# Tuning a nanobody against an Xre-family antitoxin

The starting design was a 125-residue nanobody modelled against a largely helical target, the Xre-family antitoxin component of a Roseibium toxin-antitoxin system, or possibly one domain of it.

Target: MNFSDLEELWDTLTEARTRTRPEREQQILDKVEKFDSIHLLEDLLEQHFQTTSIKDISETDFDAATTLAWILIRRLRKSESGSVH

Starting nanobody: QVQLVESGGGVVQPGRSLRLSCAASGSTSSILLMGWYRQAPGKQRELVASILTDIGYTNYADSVKGRFTISRDNSKNTMYLQMNSLKPEDTAVYYCYASLLVKDSSGRWVTDQYWGQGTQVTVSS

Backbone model:
């Protein structure tokens, strides 16, 4: 990961933390829906946090879960860019 | 495809330290996170620690915070768990774990997961 990629991810994480929890949840859900990827998020949350729903993540795990979610979104976005003909 | 091989388990007295290693090979660039789970006899498997490989974000179970440290050496594709101040309650089989984001044969993104075979840690006086 190059410097500008890390900066972009860090800026996304920092901005997201300025929102309320329901806003943070919805922002993630909207992005994964845009990529038709809600099942990927659900699978990762179940594997690591024993729940399929971001709404059910504990307060103490929420930052870790949302960080995982934004990394997923970033990888999906970069993959879409790389697949352009 | 990813293969995970754990090492470093053993029998130690309370208060001593062990360092577990997990060597990853294969399609390692697809790994989103790696971690350690443990399972004691008669108990459910529980998360001990994890690391998000893109930015090195770490997470720990409350029972190990301040005693255990997860780290990763990207040049060797190896993850470590430094276990300090070991207690009898830490006795378990420790499993290395990886979650991957990969494309299937139809080009769709899927998650995939791989586990090592486990390494025994026994803390006994």
């Amino acid at each position: 990961m190059n410097f500008s990629d890390l900066e972009e991810l860090w800026d996304t994480l920092t901005e997201a933390r300025t929102r309320t929890r329901p806003e943070r949840e919805q922002q993630i859900l909207d992005k994964v829906e845009k990529f038709d990827s809600i099942h990927l998020l659900e699978d990762l949350l179940e594997q690591h946090f024993q729940t399929t729903s971001i709404k059910d993540i504990s307060e103490t795990d929420f930052d870790a879960a949302t960080t995982l979610a934004w990394i997923l979104i970033r990888r999906l976005r970069k993959s879409e860019s790389g697949s352009v003909h | 495809q990813v293969q995970l091989v754990e090492s470093g388990g053993g029998v130690v007295q309370p208060g001593r330290s062990l360092r577990l290693s997990c060597a990853a090979s294969g399609s390692t660039s697809s790994i989103l996170l790696m971690g350690w789970y443990r399972q004691a006899p008669g108990k459910q498997r529980e998360l001990v620690a994890s690391i998000l490989t893109d930015i090195g974000y770490t997470n720990y179970a409350d029972s190990v915070k301040g005693r255990f440290t997860i780290s990763r050496d990207n040049s060797k594709n190896t993850m470590y768990l430094q276990m300090n101040s070991l207690k009898p309650e830490d006795t378990a089989v420790y499993y290395c774990y990886a979650s991957l984001l990969v494309k299937d044969s139809s080009g769709r993104w899927v998650t995939d997961q791989y586990w090592g075979q486990g390494t025994q840690v026994t803390v006994s006086s």

All structures and binding effects here were computed, not measured, and the predictions may be mistaken. Numbering runs sequentially along each chain rather than following an antibody scheme.

In CDR1, L32 and L33 lay against the target's L44, R75, H48 and L68. In CDR2, L52, I55 and Y57 covered the target helix bearing A64, T67, L68 and I71, while D54 formed salt bridges with target R74 and R75. In CDR3, Y97 and S99 hydrogen-bonded to target Q47, and L101, W109 and T111 reached the patch around target L40 and L76.

Each variant was built on the best design so far, the incumbent, and compared with it. Substitutions were carried forward only when a variant became the incumbent.

## CDR2 and the target's arginines

L33F/D54S underperformed the starting design in silico. F33 kept leucine's contacts with target H48 and L68, but S54 lost the salt bridges and the contact with target I71. The missing charge was a plausible cause, though the bulkier ring may also have mattered.

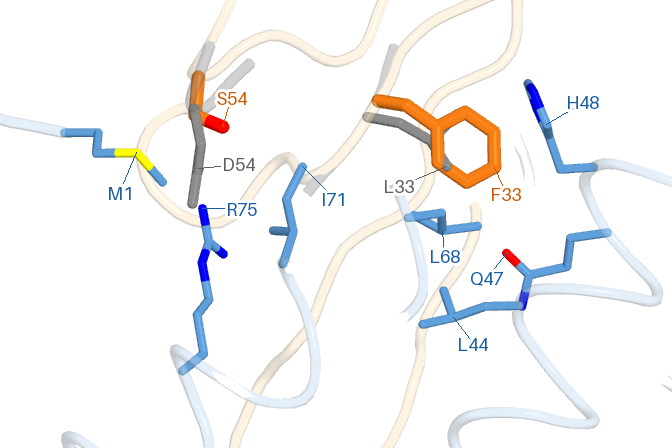
D54S and L33F near target H48, L68, I71 and R75, with old side chains gray, new ones orange and target residues blue. The close-ups each come from a single predicted structure, whose polar contacts are dashed; the discussion ignores those that don't recur across predictions.

D54Q alone also underperformed. Glutamine still touched target M1 and I71 but, being neutral, could not form salt bridges with R74 and R75. That suggested the charge itself was useful.

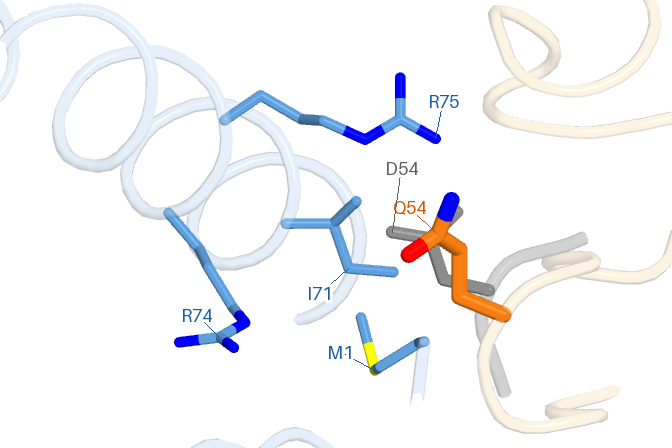
D54Q beside target M1, I71, R74 and R75.

S29A/L33G/I55G fell far below the incumbent in silico and could not be placed reliably. S29 had been peripheral, whereas L33 and I55 had covered target H48, L68, L9 and I71. The glycines probably stripped away hydrophobic contact and loosened both loops.

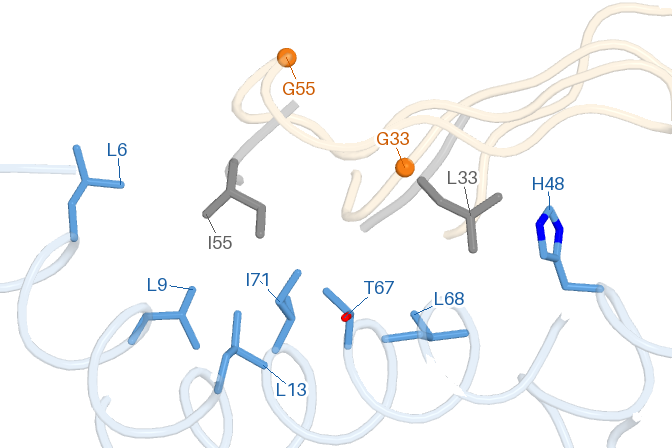
I55G and L33G overlaid on the incumbent's pose, near target L9, H48, L68 and I71.

Y57S/S99H/W109Y underperformed, and its binding geometry was uncertain. The original residues had met target A64 and T67, Q47, and L76 and S79, respectively. With all three regions disturbed, no single substitution could be blamed.

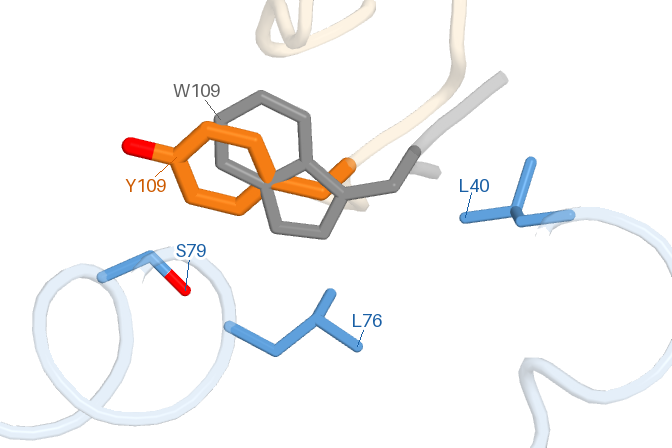
W109Y with target L40, L76 and S79.

D54L/S99G/T111D underperformed by a wide margin, again without a dependable pose. It removed the acid facing the target's arginines and the hydroxyl bonded to target Q47. It also put a carboxylate where T111 had hydrogen-bonded to target D43, inviting repulsion.

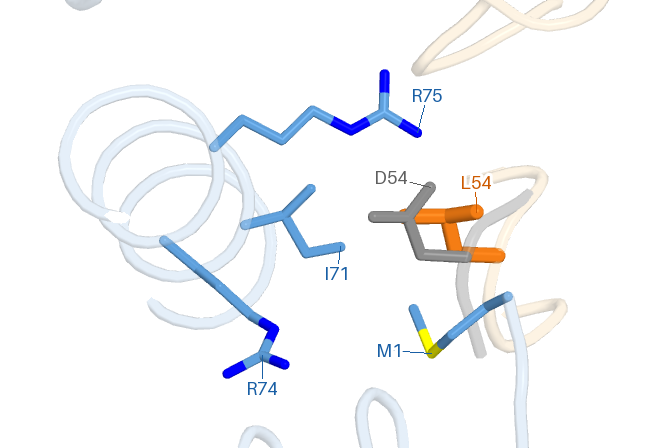
D54L among target M1, I71, R74 and R75.

S30Q/L33I/D54E outperformed the starting design in silico and became the incumbent. Q30 made a backbone hydrogen bond to target R75, which serine had only grazed. I33 shifted from target H48 and L68 to L44, while the binder's L52 picked up H48. The longer E54 kept the charge and the salt bridge to R75, though not to R74. Any of the three might have driven the gain.

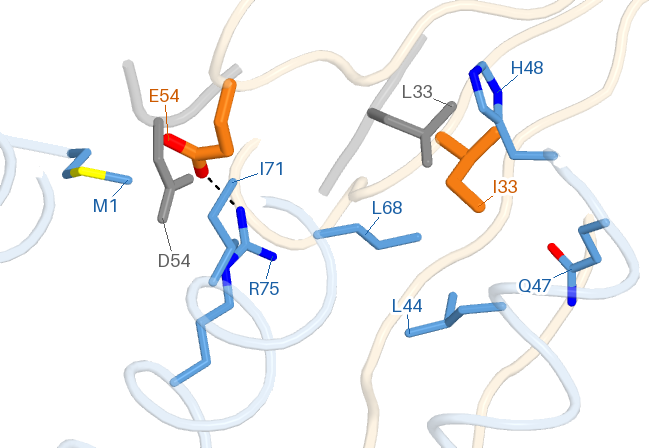
D54E and L33I near target L44, H48, I71 and R75.

## CDR1, CDR2 and the surface around target H48

With S29H/I51Y, the design underperformed. H29 lost the backbone hydrogen bond that S29 now made to target R75, and Y51, like isoleucine, scarcely reached target H48. The larger side chains may have strained their loops, but the contacts offered little explanation.

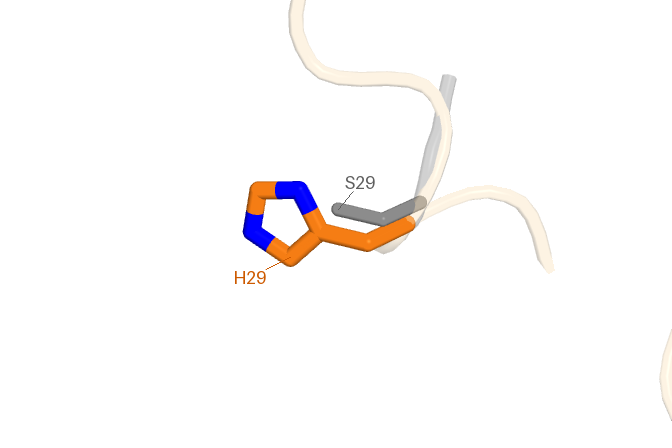
S29H, with no target residue near enough to be drawn.

L52N underperformed heavily in silico, leaving no trustworthy pose. Leucine had nestled against target H48 and L68. Asparagine is similar in size but polar, so this lone substitution suggested that the site needed a nonpolar side chain.

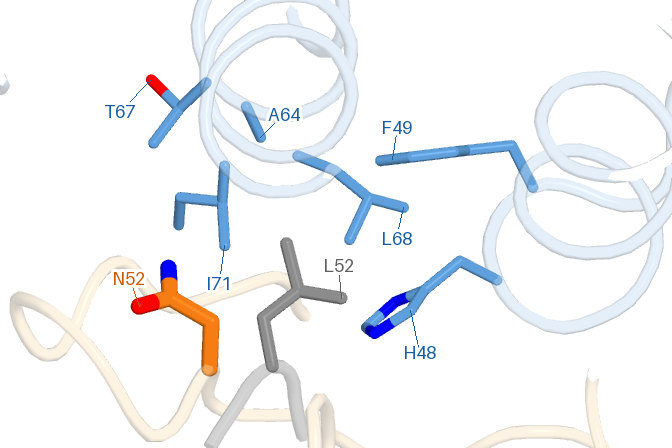
L52N facing target H48, F49, L68 and I71.

I33S/Y57S also landed far behind the incumbent. S33 traded nonpolar contact with target L44 for a hydrogen bond to H48. S57 lost tyrosine's hydrogen bond to target D61 and most of its contact with A64, and the binder's L52 and N59 no longer rested against target H48. The pair left the individual effects unresolved.

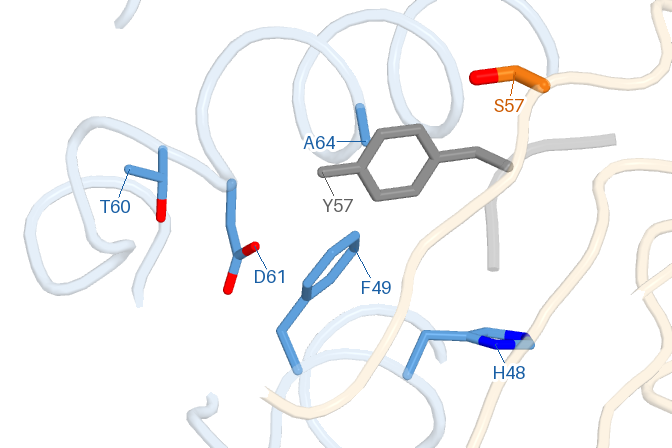
Y57S near target H48, F49, D61 and A64.

S29N/I51V performed about as well as the incumbent, which stayed in place. N29 lost the backbone hydrogen bond to target R75, and V51 remained marginal to target H48. Since H29 had lost the same bond, that loss seemed an unlikely explanation for the S29H/I51Y result.

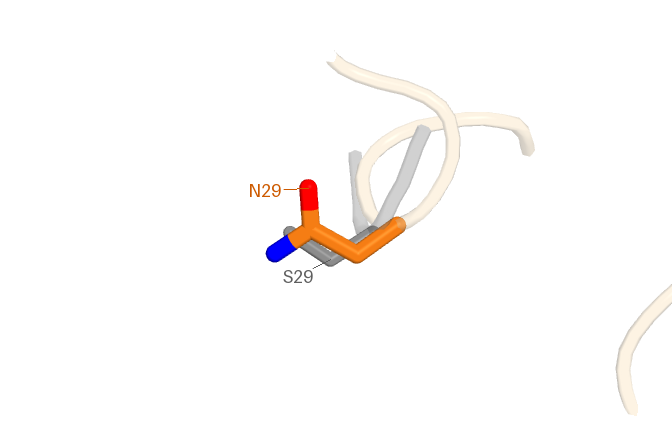
S29N, shown without target residues because none lies close enough.

## CDR3, the target's leucines and the neighboring loops

L101I/K103R outperformed in silico and took over as incumbent. I101 kept target L40 and L72 but let go of R75, and the binder's W109 gained contact with L40. R103 only brushed target S79 and E80, with no salt bridge. A better fit around L40 was one possible reason, though neither substitution was tested alone.

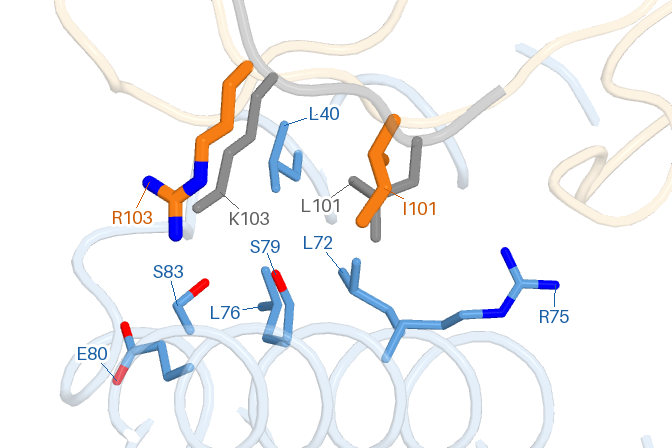
L101I and K103R with target L40, L72, R75, S79 and E80.

I33L/I101L, which restored two original leucines, underperformed. L33 touched target Q47 instead of L44. L101 added target R75 and L76 to its neighbors, but the binder's W109 lost L40. Isoleucine, which branches closer to the backbone, apparently suited at least one of these sites better.

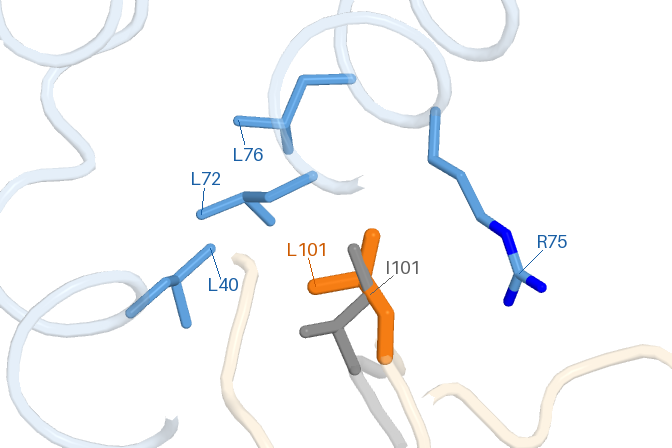
I101L against target L40, L72, R75 and L76.

For Q30F/L32N/I51N, the result was a large drop in silico. F30 lost the backbone hydrogen bond to target R75. N32 hydrogen-bonded to that arginine but gave up leucine's nonpolar contact with it and with target L44, perhaps a poor exchange. N51 stayed at the fringe of target H48, and the binder's I101 lost target L72.

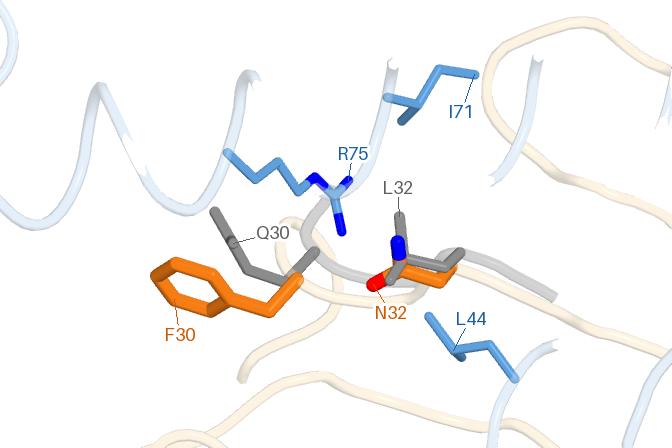
L32N and Q30F beside target L44, I71 and R75.

Y57L/S99N/I101F badly underperformed, and its placement was unreliable. Leucine could not reproduce tyrosine's hydrogen bonds to target T60 and D61. The larger N99 and F101 may have crowded the sites beside target Q47 and between L40 and L72.

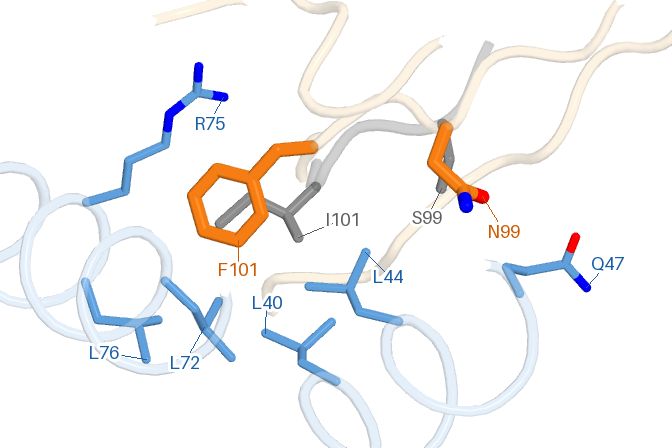
I101F and S99N near target L40, Q47 and L72.

L32E/T58S/S99F likewise fell far short, with no convincing pose. T58 had hardly contacted the target. The likelier problems were a charge where L32 had lain against target L44, and a bulky ring replacing the hydroxyl bonded to target Q47.

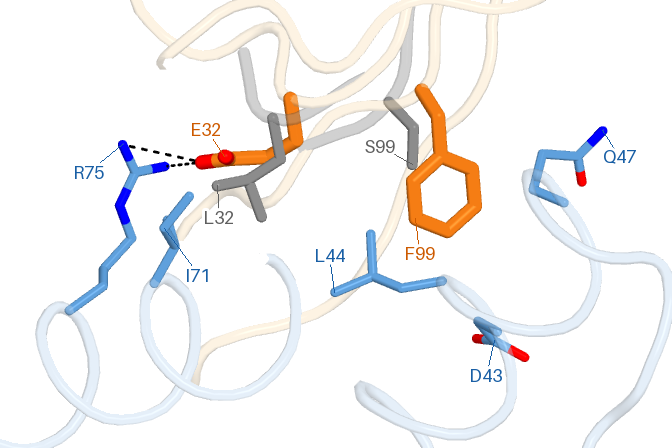
L32E and S99F with target L44, Q47 and R75.

## CDR2 along the target's H48 and F49

N59R finished roughly level with the incumbent in silico and was not kept. Arginine preserved the contacts with target H48 and added contact with F49, a hydrogen bond to Q50 and a salt bridge to D61. The cost of desolvating and immobilizing a long, charged side chain may have offset those additions.

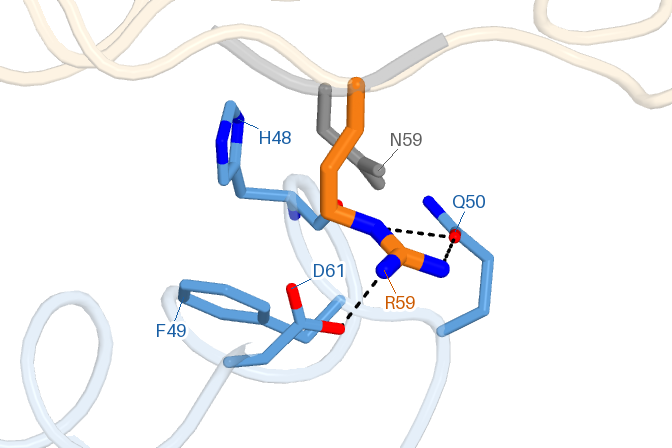
N59R alongside target H48, F49, Q50 and D61.

S50H/N59T underperformed. Both original side chains had been hydrogen-bonded to target H48, N59 to its backbone. H50 instead leaned against target H48 and F49, while T59 only skimmed target A64. The binder's L52 also lost H48, suggesting a disrupted fit around that histidine.

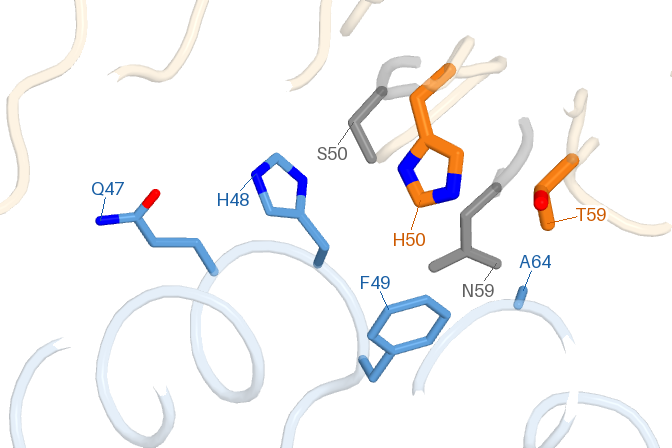
S50H and N59T near target Q47, H48, F49 and A64.

Y57S on its own outperformed in silico and became the new incumbent. Tyrosine had touched target F49 and A64 and hydrogen-bonded to T60 and D61. Serine instead formed backbone and side-chain hydrogen bonds with target H48, while the binder's I55 gained target L68 and I71. The smaller residue probably let CDR2 settle closer. Its earlier losses may therefore have come from the accompanying substitutions, although those backgrounds also differed.

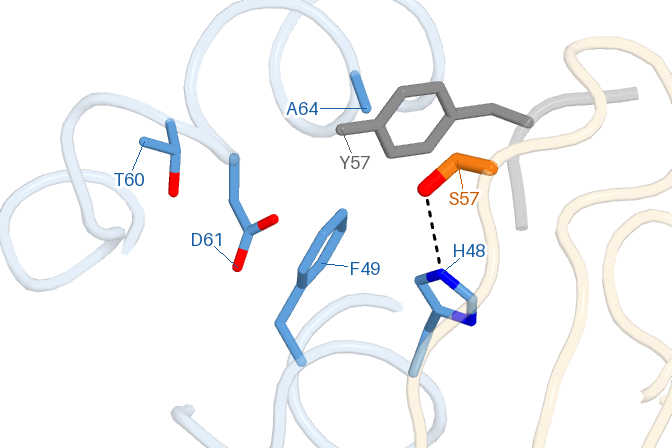
Y57S with target H48, F49, T60, D61 and A64.

L52M/E54G/T111F underperformed sharply and gave no credible pose. It altered the leucine seated against target H48, F49 and L68, removed the salt bridge to R75, and replaced the hydroxyl bonded to D43 with a large ring. Their separate costs could not be told apart.

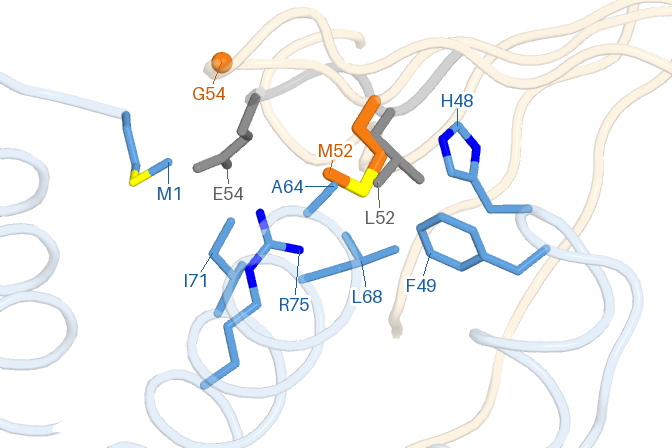
L52M and E54G near target M1, H48, F49, L68 and R75.

## What the target wants

The best design carried S30Q/L33I/D54E/Y57S/L101I/K103R. It far outperformed the starting nanobody in silico, and its interface was predicted with confidence.

Final nanobody: QVQLVESGGGVVQPGRSLRLSCAASGSTSQILIMGWYRQAPGKQRELVASILTEIGSTNYADSVKGRFTISRDNSKNTMYLQMNSLKPEDTAVYYCYASLIVRDSSGRWVTDQYWGQGTQVTVSS

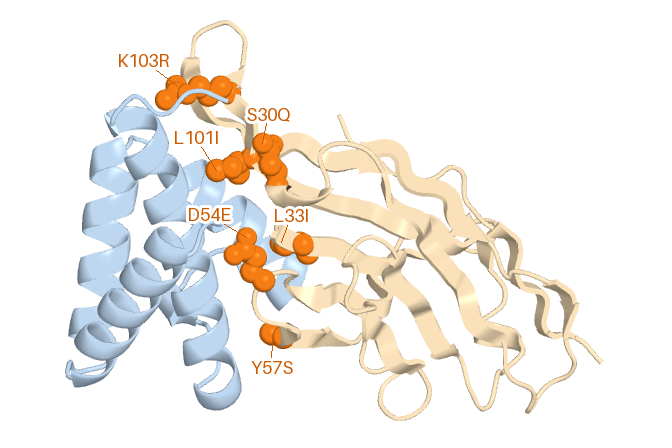
The final complex, with the target pale blue, the binder pale orange and the side chains that differ from the start as orange spheres.

The predictions favored aliphatic side chains over the target's nonpolar patches: binder L32 and I33 against target L44, L52 and I55 around target L68, and I101 against target L40 and L72, with W109 alongside. They also favored an acid at binder position 54, facing target R75. The clearest evidence came from single substitutions at positions 52, 54 and 57.

Small polar side chains suited the target's polar groups: binder S50, S57 and N59 at target H48, S99 beside Y97 at target Q47, and T111 at target D43. Binder positions 29, 51 and 59 tolerated some changes without a predicted gain.

The models argued against making position 52 polar or neutralizing position 54. Less directly, since these changes came in combinations, they disfavored polar residues at 32 or 33, glycines at hydrophobic contacts, and replacing S99 or T111. Extra contacts alone did not guarantee better predicted binding, and a smaller side chain could help, apparently by letting its neighbors fit.